Binder replacements on a glyoxalase surface

The site on this glyoxalase from Alteromonadales poses a problem of mixed chemistry. Its strands and loops display tryptophan, tyrosine, valine and methionine side chains among charged and polar ones. A binder has to cover the greasy groups without cutting their polar neighbours off from water and leaving them unpaired. All structures and binding outcomes here are computed predictions, and none comes from an experiment.

Target sequence: MSDKIGEMAWLDLTVDNATEVKDFYQRVIGWQVENVAMGDHNDYVMKSPDSGEAISGICHAKGVNASMPATWLPYFLVKDINDAVANVIELGGELLTEIKQVGKDKHVVIKDPAGAVCSLYQQG

Starting minibinder, 68 residues: MSREERARALAREILEAIKREATSDEIYELFRRFLEAGGDPAIFFEPEFAPDVPDGFHQFIMLYMKRR

Here is the predicted structure of the unmutated complex.
Amino acid sequence: MSDKIGEMAWLDLTVDNATEVKDFYQRVIGWQVENVAMGDHNDYVMKSPDSGEAISGICHAKGVNASMPATWLPYFLVKDINDAVANVIELGGELLTEIKQVGKDKHVVIKDPAGAVCSLYQQG
Amino acid sequence: MSREERARALAREILEAIKREATSDEIYELFRRFLEAGGDPAIFFEPEFAPDVPDGFHQFIMLYMKRR
């Protein structure tokens, strides 16, 4: 089942030293960690200690992720990403990445007119 | 077929489904089966598979981990 349009589908962080940063948030928040192997490194799914639910991702800024901004990115669901991007540009925002596609899914990182950053996600 | 052979076959199916622009539900089901077969996401970075992995695949995997 898909999440509903306008809701936050995901939250992740992409940083140069994700190993140390996931330890930081484990200590600060009390998240539990599930490793996700990515070849020469792990990325991390952070989980609620109470429910076991996945709360966020903490990923290394490697490969195609090297240009991702080092800030927590909520992923907001949009109905049509091309329409959303057109509105972003018209209303004084900008794209920080190109639109990326996996199957029918698409996503893009944007900056709003105030300089705040988030991700837009279209489920296909 | 061994568990590893099954996992590798499923990894190929995942990349083929991505290439033909299958829905996320279809790809998620293949990924679920891949993990049940003992598949390790690291396989997608091996030379056999890496050339077919799209930009954005990391985020797709992470979102799958939330939804499973």

Most starting contacts come from the binder's fourth helix, where H58, Q59, F60, M62, L63, M65 and K66 face the target. Binder I18, P54 and F60 gather around target V102, while F45 in the third helix meets target M38. Every replacement is in the binder, and each mutant is made from and compared with the running best, initially this starting design.

1. I18→T + A42→F + R68→F scores below the starting design. Originally I18 touches target V102, A42 grazes target A37 and G39, and R68 forms a salt bridge with target E34. The mutant cannot be placed reliably, so its contacts are unknown. Added polarity at 18, bulk at 42 and lost charge at 68 are all possible causes.

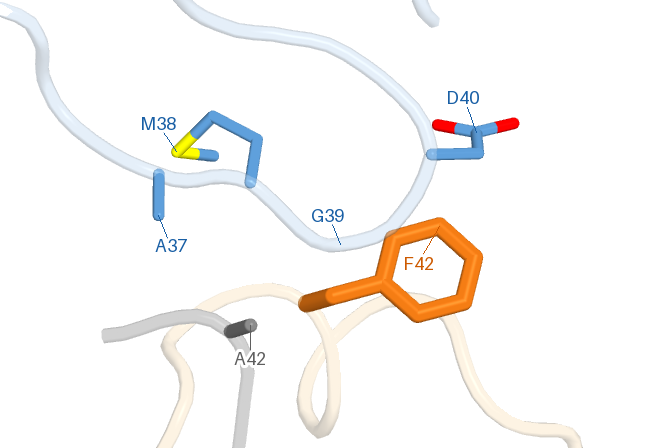
A42→F near target A37, M38, G39 and D40, with the old side chain gray, the new one orange and target residues blue. The close-ups each come from a single predicted structure, whose polar contacts are dashed; the discussion ignores those that don't recur across predictions.

2. With I18→V + H58→R, predicted affinity decreases sharply. I18, in the first helix, had rested on target V102, and H58 on target M38. One side chain shrinks and the other becomes longer and positively charged, but with no dependable model of the complex, contacts cannot explain the drop.

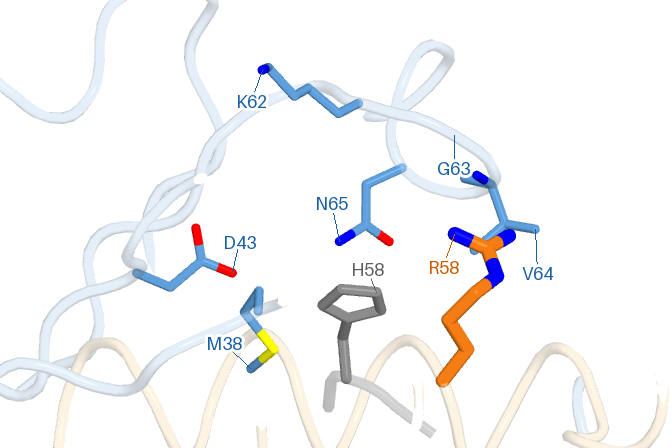
H58→R, with the mutant laid onto the earlier design's pose, near target M38, D43, V64 and N65.

3. K66→S leaves computed binding about level. Lysine spans target A9, W10 and A54, whereas serine reaches only W10. Binder R67 gains a hydrogen bond to the backbone of target A9, while M62 loses target W10 and V45. Gains and losses may cancel, and the starting design stays the running best.

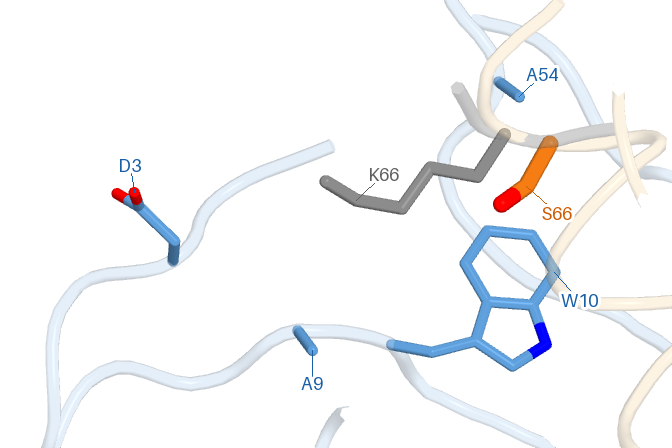
K66→S beside target D3, A9, W10 and A54.

4. F45→Y + Q59→E also scores about the same and is not kept. Tyrosine retains the contact with target M38 but not G39. Glutamate stays against target H107 and exchanges glutamine's hydrogen bond to target N65 for a salt bridge with target K100, plausibly an even trade.

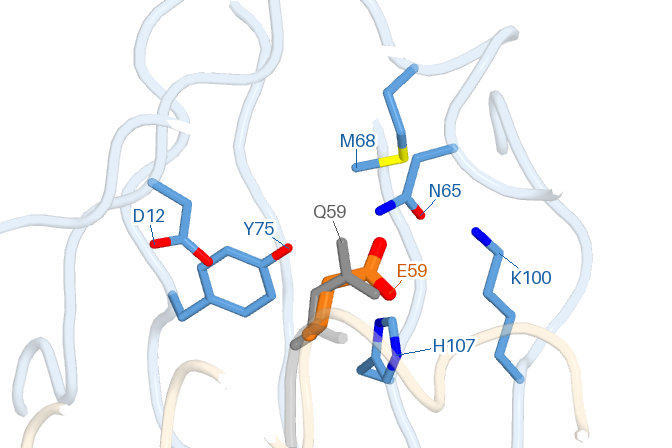
Q59→E among target N65, Y75, K100 and H107.

5. The modelled interface improves with D40→E + P41→L + F45→Y, which becomes the running best. P41 only skimmed target V36 and A37, but leucine settles against target M38, as does Y45. Binder E40 has no lasting contact, and the aspartate had little. Better burial of the nonpolar methionine is a reasonable inference, although no replacement is isolated.

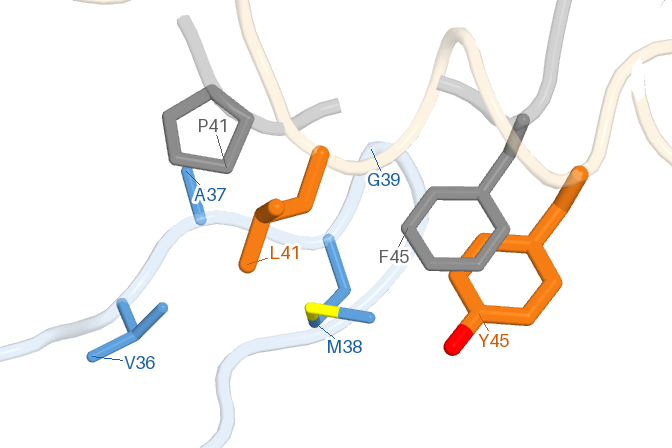
F45→Y and P41→L beside target V36, A37, M38 and G39.

6. Q59→E alone makes little difference to predicted affinity, so glutamine stays. Both side chains lie against target Y75 and H107, but glutamate lacks the hydrogen bond to target N65. Their shared shape may matter more here than that bond.

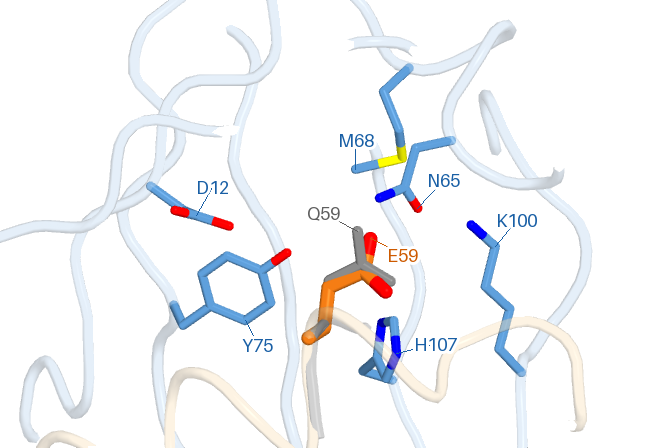
Q59→E with target D12, N65, Y75 and H107.

7. Computed binding goes down steeply for A42→M + P54→V + M62→V. Previously A42 sat at the edge of target A37 to G39, P54 met target V102, and M62 reached target W10 and C59. No trustworthy bound arrangement emerges. Valine at 62 is shorter and less suited to a helix, but crowding at 42 or a loosened loop at 54 could also be responsible.

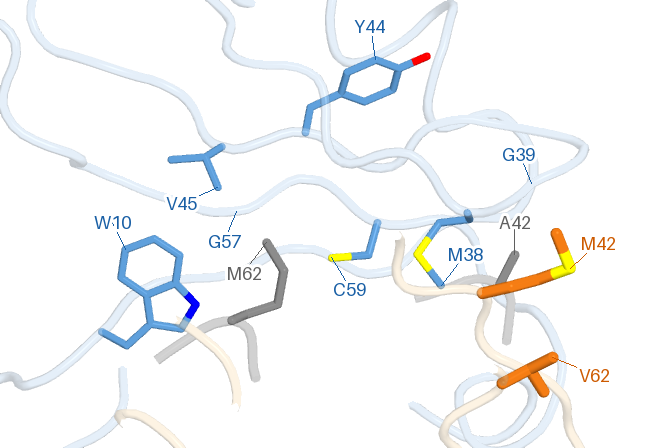
M62→V and A42→M, laid onto the earlier design's pose, near target W10, M38, V45 and C59.

8. F57→Y + H58→R + F60→R is computed to be unfavorable. Position 57 still only brushes target V102. R58 makes a salt bridge with target D12 and a hydrogen bond to T14. R60 keeps phenylalanine's contacts with target V102 and D105, adding a salt bridge to D105 and a hydrogen bond to target Y121. These gains do not explain the decline, though stripping water from a charge beside valine may cost more than the bonds repay.

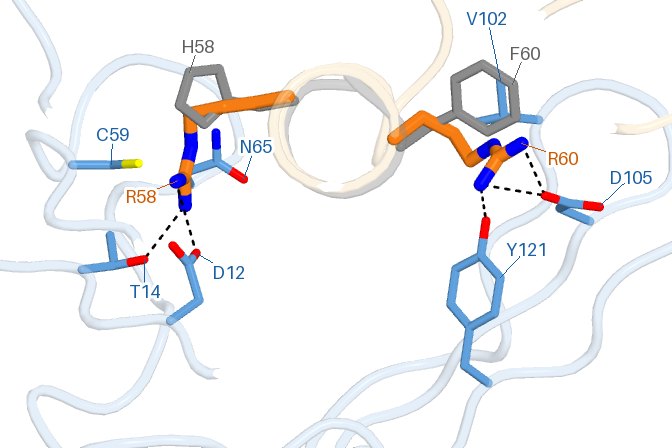
H58→R and F60→R with target D12, T14, V102, D105 and Y121.

9. With H58→R alone, predicted affinity increases, and arginine is carried forward. Histidine touched target M38, D43, C59 and N65, hydrogen bonding to D43. Arginine keeps C59 and N65 while reaching target D12 for a salt bridge and T14 for a hydrogen bond. Its length and donor groups appear to suit this polar patch, which points to the replacements at 57 or 60 as the previous mutant's liability.

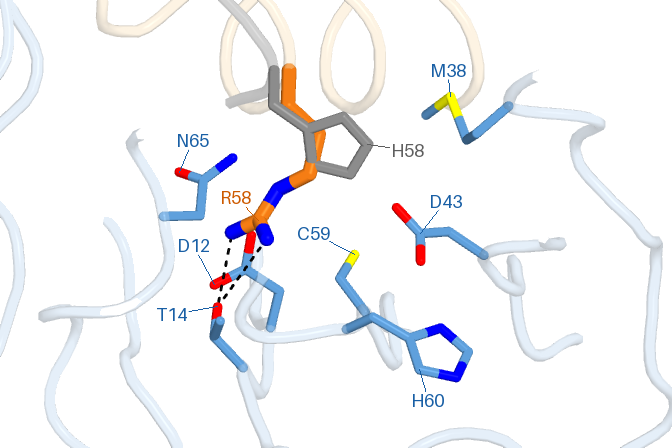
H58→R among target D12, T14, D43, C59 and N65.

10. The modelled interface deteriorates with L63→I + R67→T. Isoleucine holds on to target W10 and Y121 but loses A9, and threonine gives up arginine's salt bridge with target D3. Either loss could matter. Both new residues also branch next to the backbone, which helices generally accommodate less well.

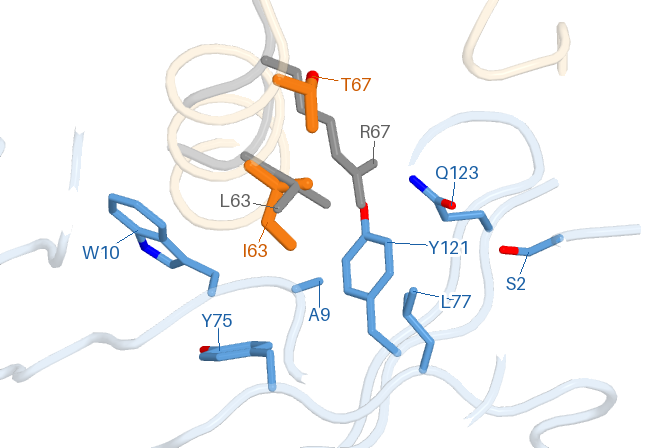
L63→I and R67→T near target A9, W10, Y121 and Q123.

11. I18→V + Y64→M scores above the running best and takes its place. Valine touches target V102 as isoleucine did, and neither residue at 64 engages the target consistently, so direct contacts offer no explanation. Elsewhere, S24 gains a hydrogen bond to target D105 but loses one to G124, L41 reaches target V36, and A42 bonds backbone to backbone with target A37. R58 loses its bridge to target D12. The binder may have settled differently. It now carries both replacements from mutant 2, suggesting that their effect depends on the surrounding sequence.

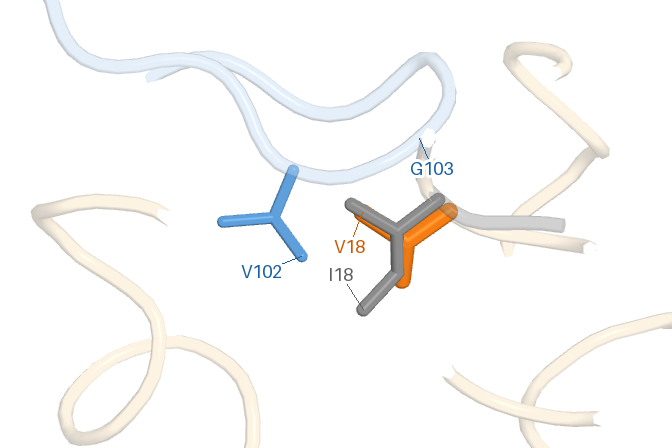
I18→V beside target V102 and G103.

12. T23→N + K66→L brings a large decrease in predicted affinity. Loop residue T23 leaned on target K104, which asparagine hardly reaches. Leucine at 66 keeps target W10 and swaps A9 for A54. The looser loop contact or the loss of lysine may contribute, but the two cannot be separated.

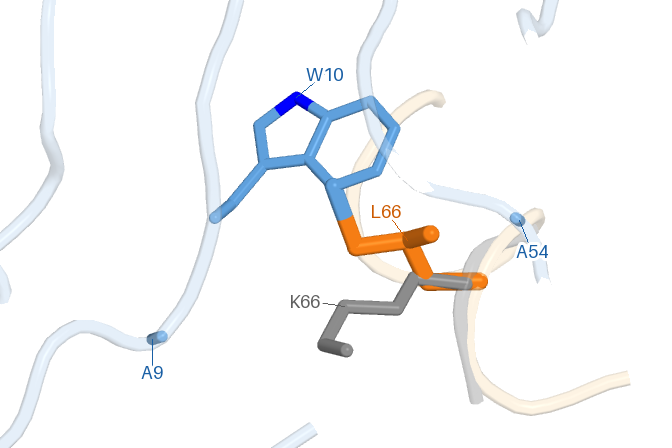
K66→L with target A9, W10 and A54.

13. For R58→L + M65→W, computed binding goes down. Leucine still touches target C59 but cannot make arginine's hydrogen bond to T14. Tryptophan keeps methionine's contact with target V45, adds V36 and hydrogen bonds to target E34, while binder M62 loses target V45 and C59. The missing bond at 58 or displacement by the large ring may outweigh the added surface.

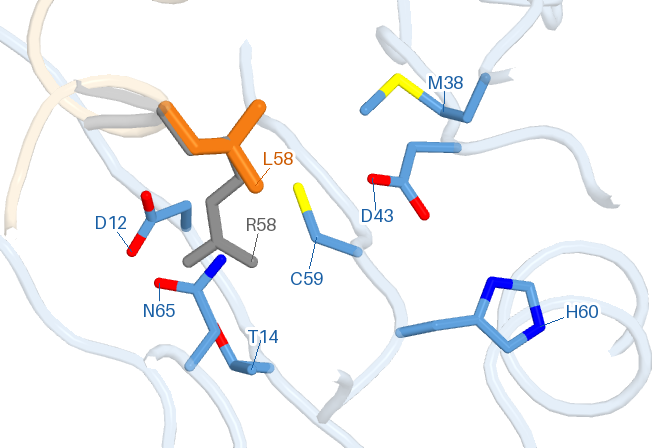
R58→L near target D12, T14, C59 and N65.

14. E21→R + A22→S + K66→L scores below the running best. R21 adds target Q101 to the existing G103 contact, and S22 preserves the backbone hydrogen bond with target K104. L66 retains target W10 but loses A9. Serine at 66 lost that contact without penalty, so the contacts give no clear cause.

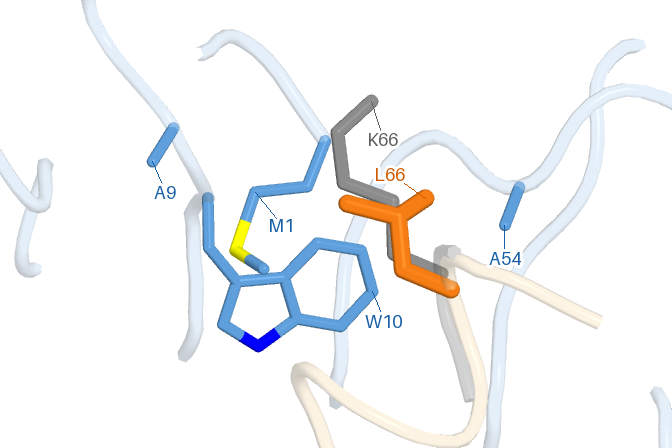
K66→L beside target M1, A9, W10 and A54.

15. The modelled interface deteriorates markedly with F57→I + R58→H. F57 now rests against target V102 in the running best, and isoleucine scarcely reaches it. Histidine stays by target C59 but bonds to target N65 instead of T14. This agrees with arginine's advantage in mutant 9, and reduced cover of V102 may add to the loss.

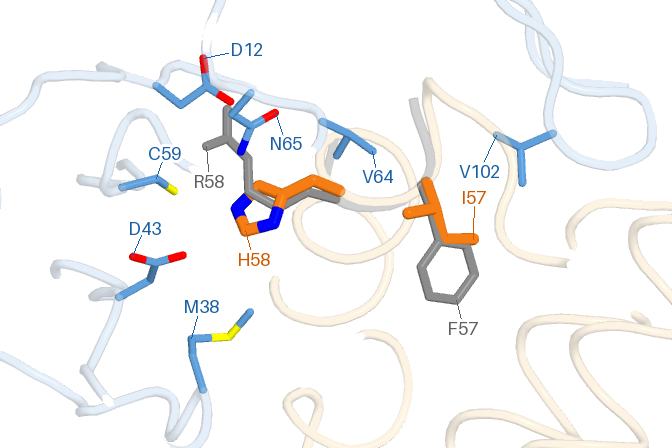
R58→H and F57→I with target D12, C59, N65 and V102.

16. A22→D + F60→H + K66→M is computed to be strongly unfavorable. D22 keeps the backbone bond to target K104. H60 remains by target V102 and adds hydrogen bonds to target D105 and Y121, while M66 keeps target W10 and trades A9 for M1 and A54. Binder G56 and R58 lose their hydrogen bonds to target H107 and T14, respectively. As in mutant 8, new polar bonds at 60 accompany a decline, without proving its cause.

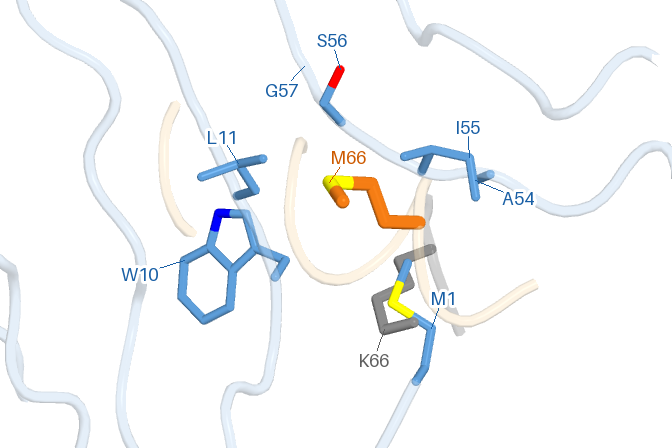
K66→M near target M1, W10, A54 and S56.

17. Predicted affinity decreases greatly with Q59→H + F60→W + R68→D. H59 keeps target Y75 and H107 and adds M68, but loses the hydrogen bond to N65. W60 meets target V102 and D105 as phenylalanine did. D68 forfeits the salt bridge with target E34, and binder G56 loses its bond to target H107. Crowding by larger side chains and the charge reversal are both plausible causes.

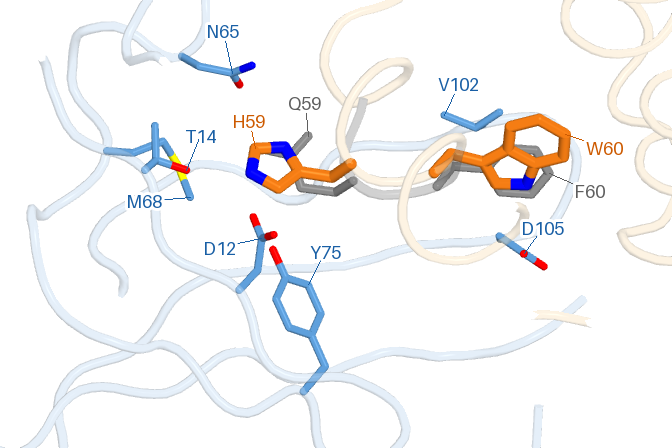
Q59→H and F60→W among target N65, M68, Y75, V102 and D105.

The best design overall is mutant 11, carrying I18→V + D40→E + P41→L + F45→Y + H58→R + Y64→M. Its predicted binding is far above that of the start, and its interface is modelled with confidence.

Final sequence: MSREERARALAREILEAVKREATSDEIYELFRRFLEAGGELAIFYEPEFAPDVPDGFRQFIMLMMKRR

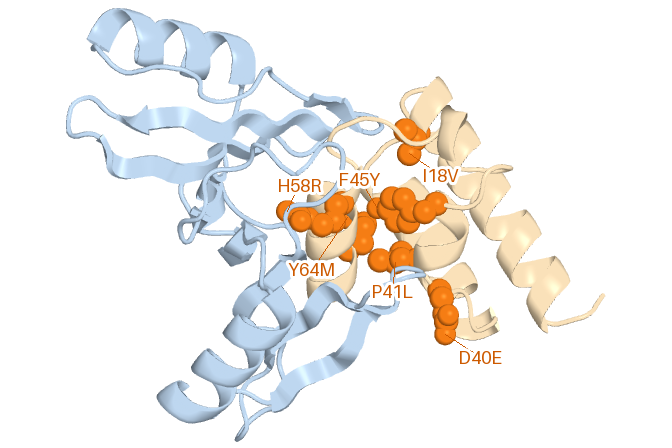
The final complex, with the target pale blue, the binder pale orange and side chains that differ from the start as orange spheres.

The predictions favor a binder that covers three nonpolar patches. Binder M62, L63 and M65, with K66 alongside, cover the region around target W10 and V45. Binder V18, P54, F57 and F60 surround target V102, and binder L41, A42 and Y45 enclose target M38. The best models use flexible nonpolar side chains at 41, 62, 63 and 65, phenylalanine at 57 and 60, and a small residue at 42.

Between these patches, the clearest computed preference is for arginine at 58, long enough to hydrogen bond to target T14. Glutamine and glutamate fare similarly at 59. At the edges, binder A22 and A42 make backbone hydrogen bonds, and D55 and R68 pair with target K100 and E34, respectively.

The cautions are less certain because they come from combined replacements. The predictions lean against bulk at 42, polar or larger side chains at 60, branching next to the backbone at 57, 62 or 63, leucine or methionine at 66, and removal of the positive charge at 68. They favor keeping the nonpolar cover intact, since extra hydrogen bonds or salt bridges do not reliably improve the modelled interface.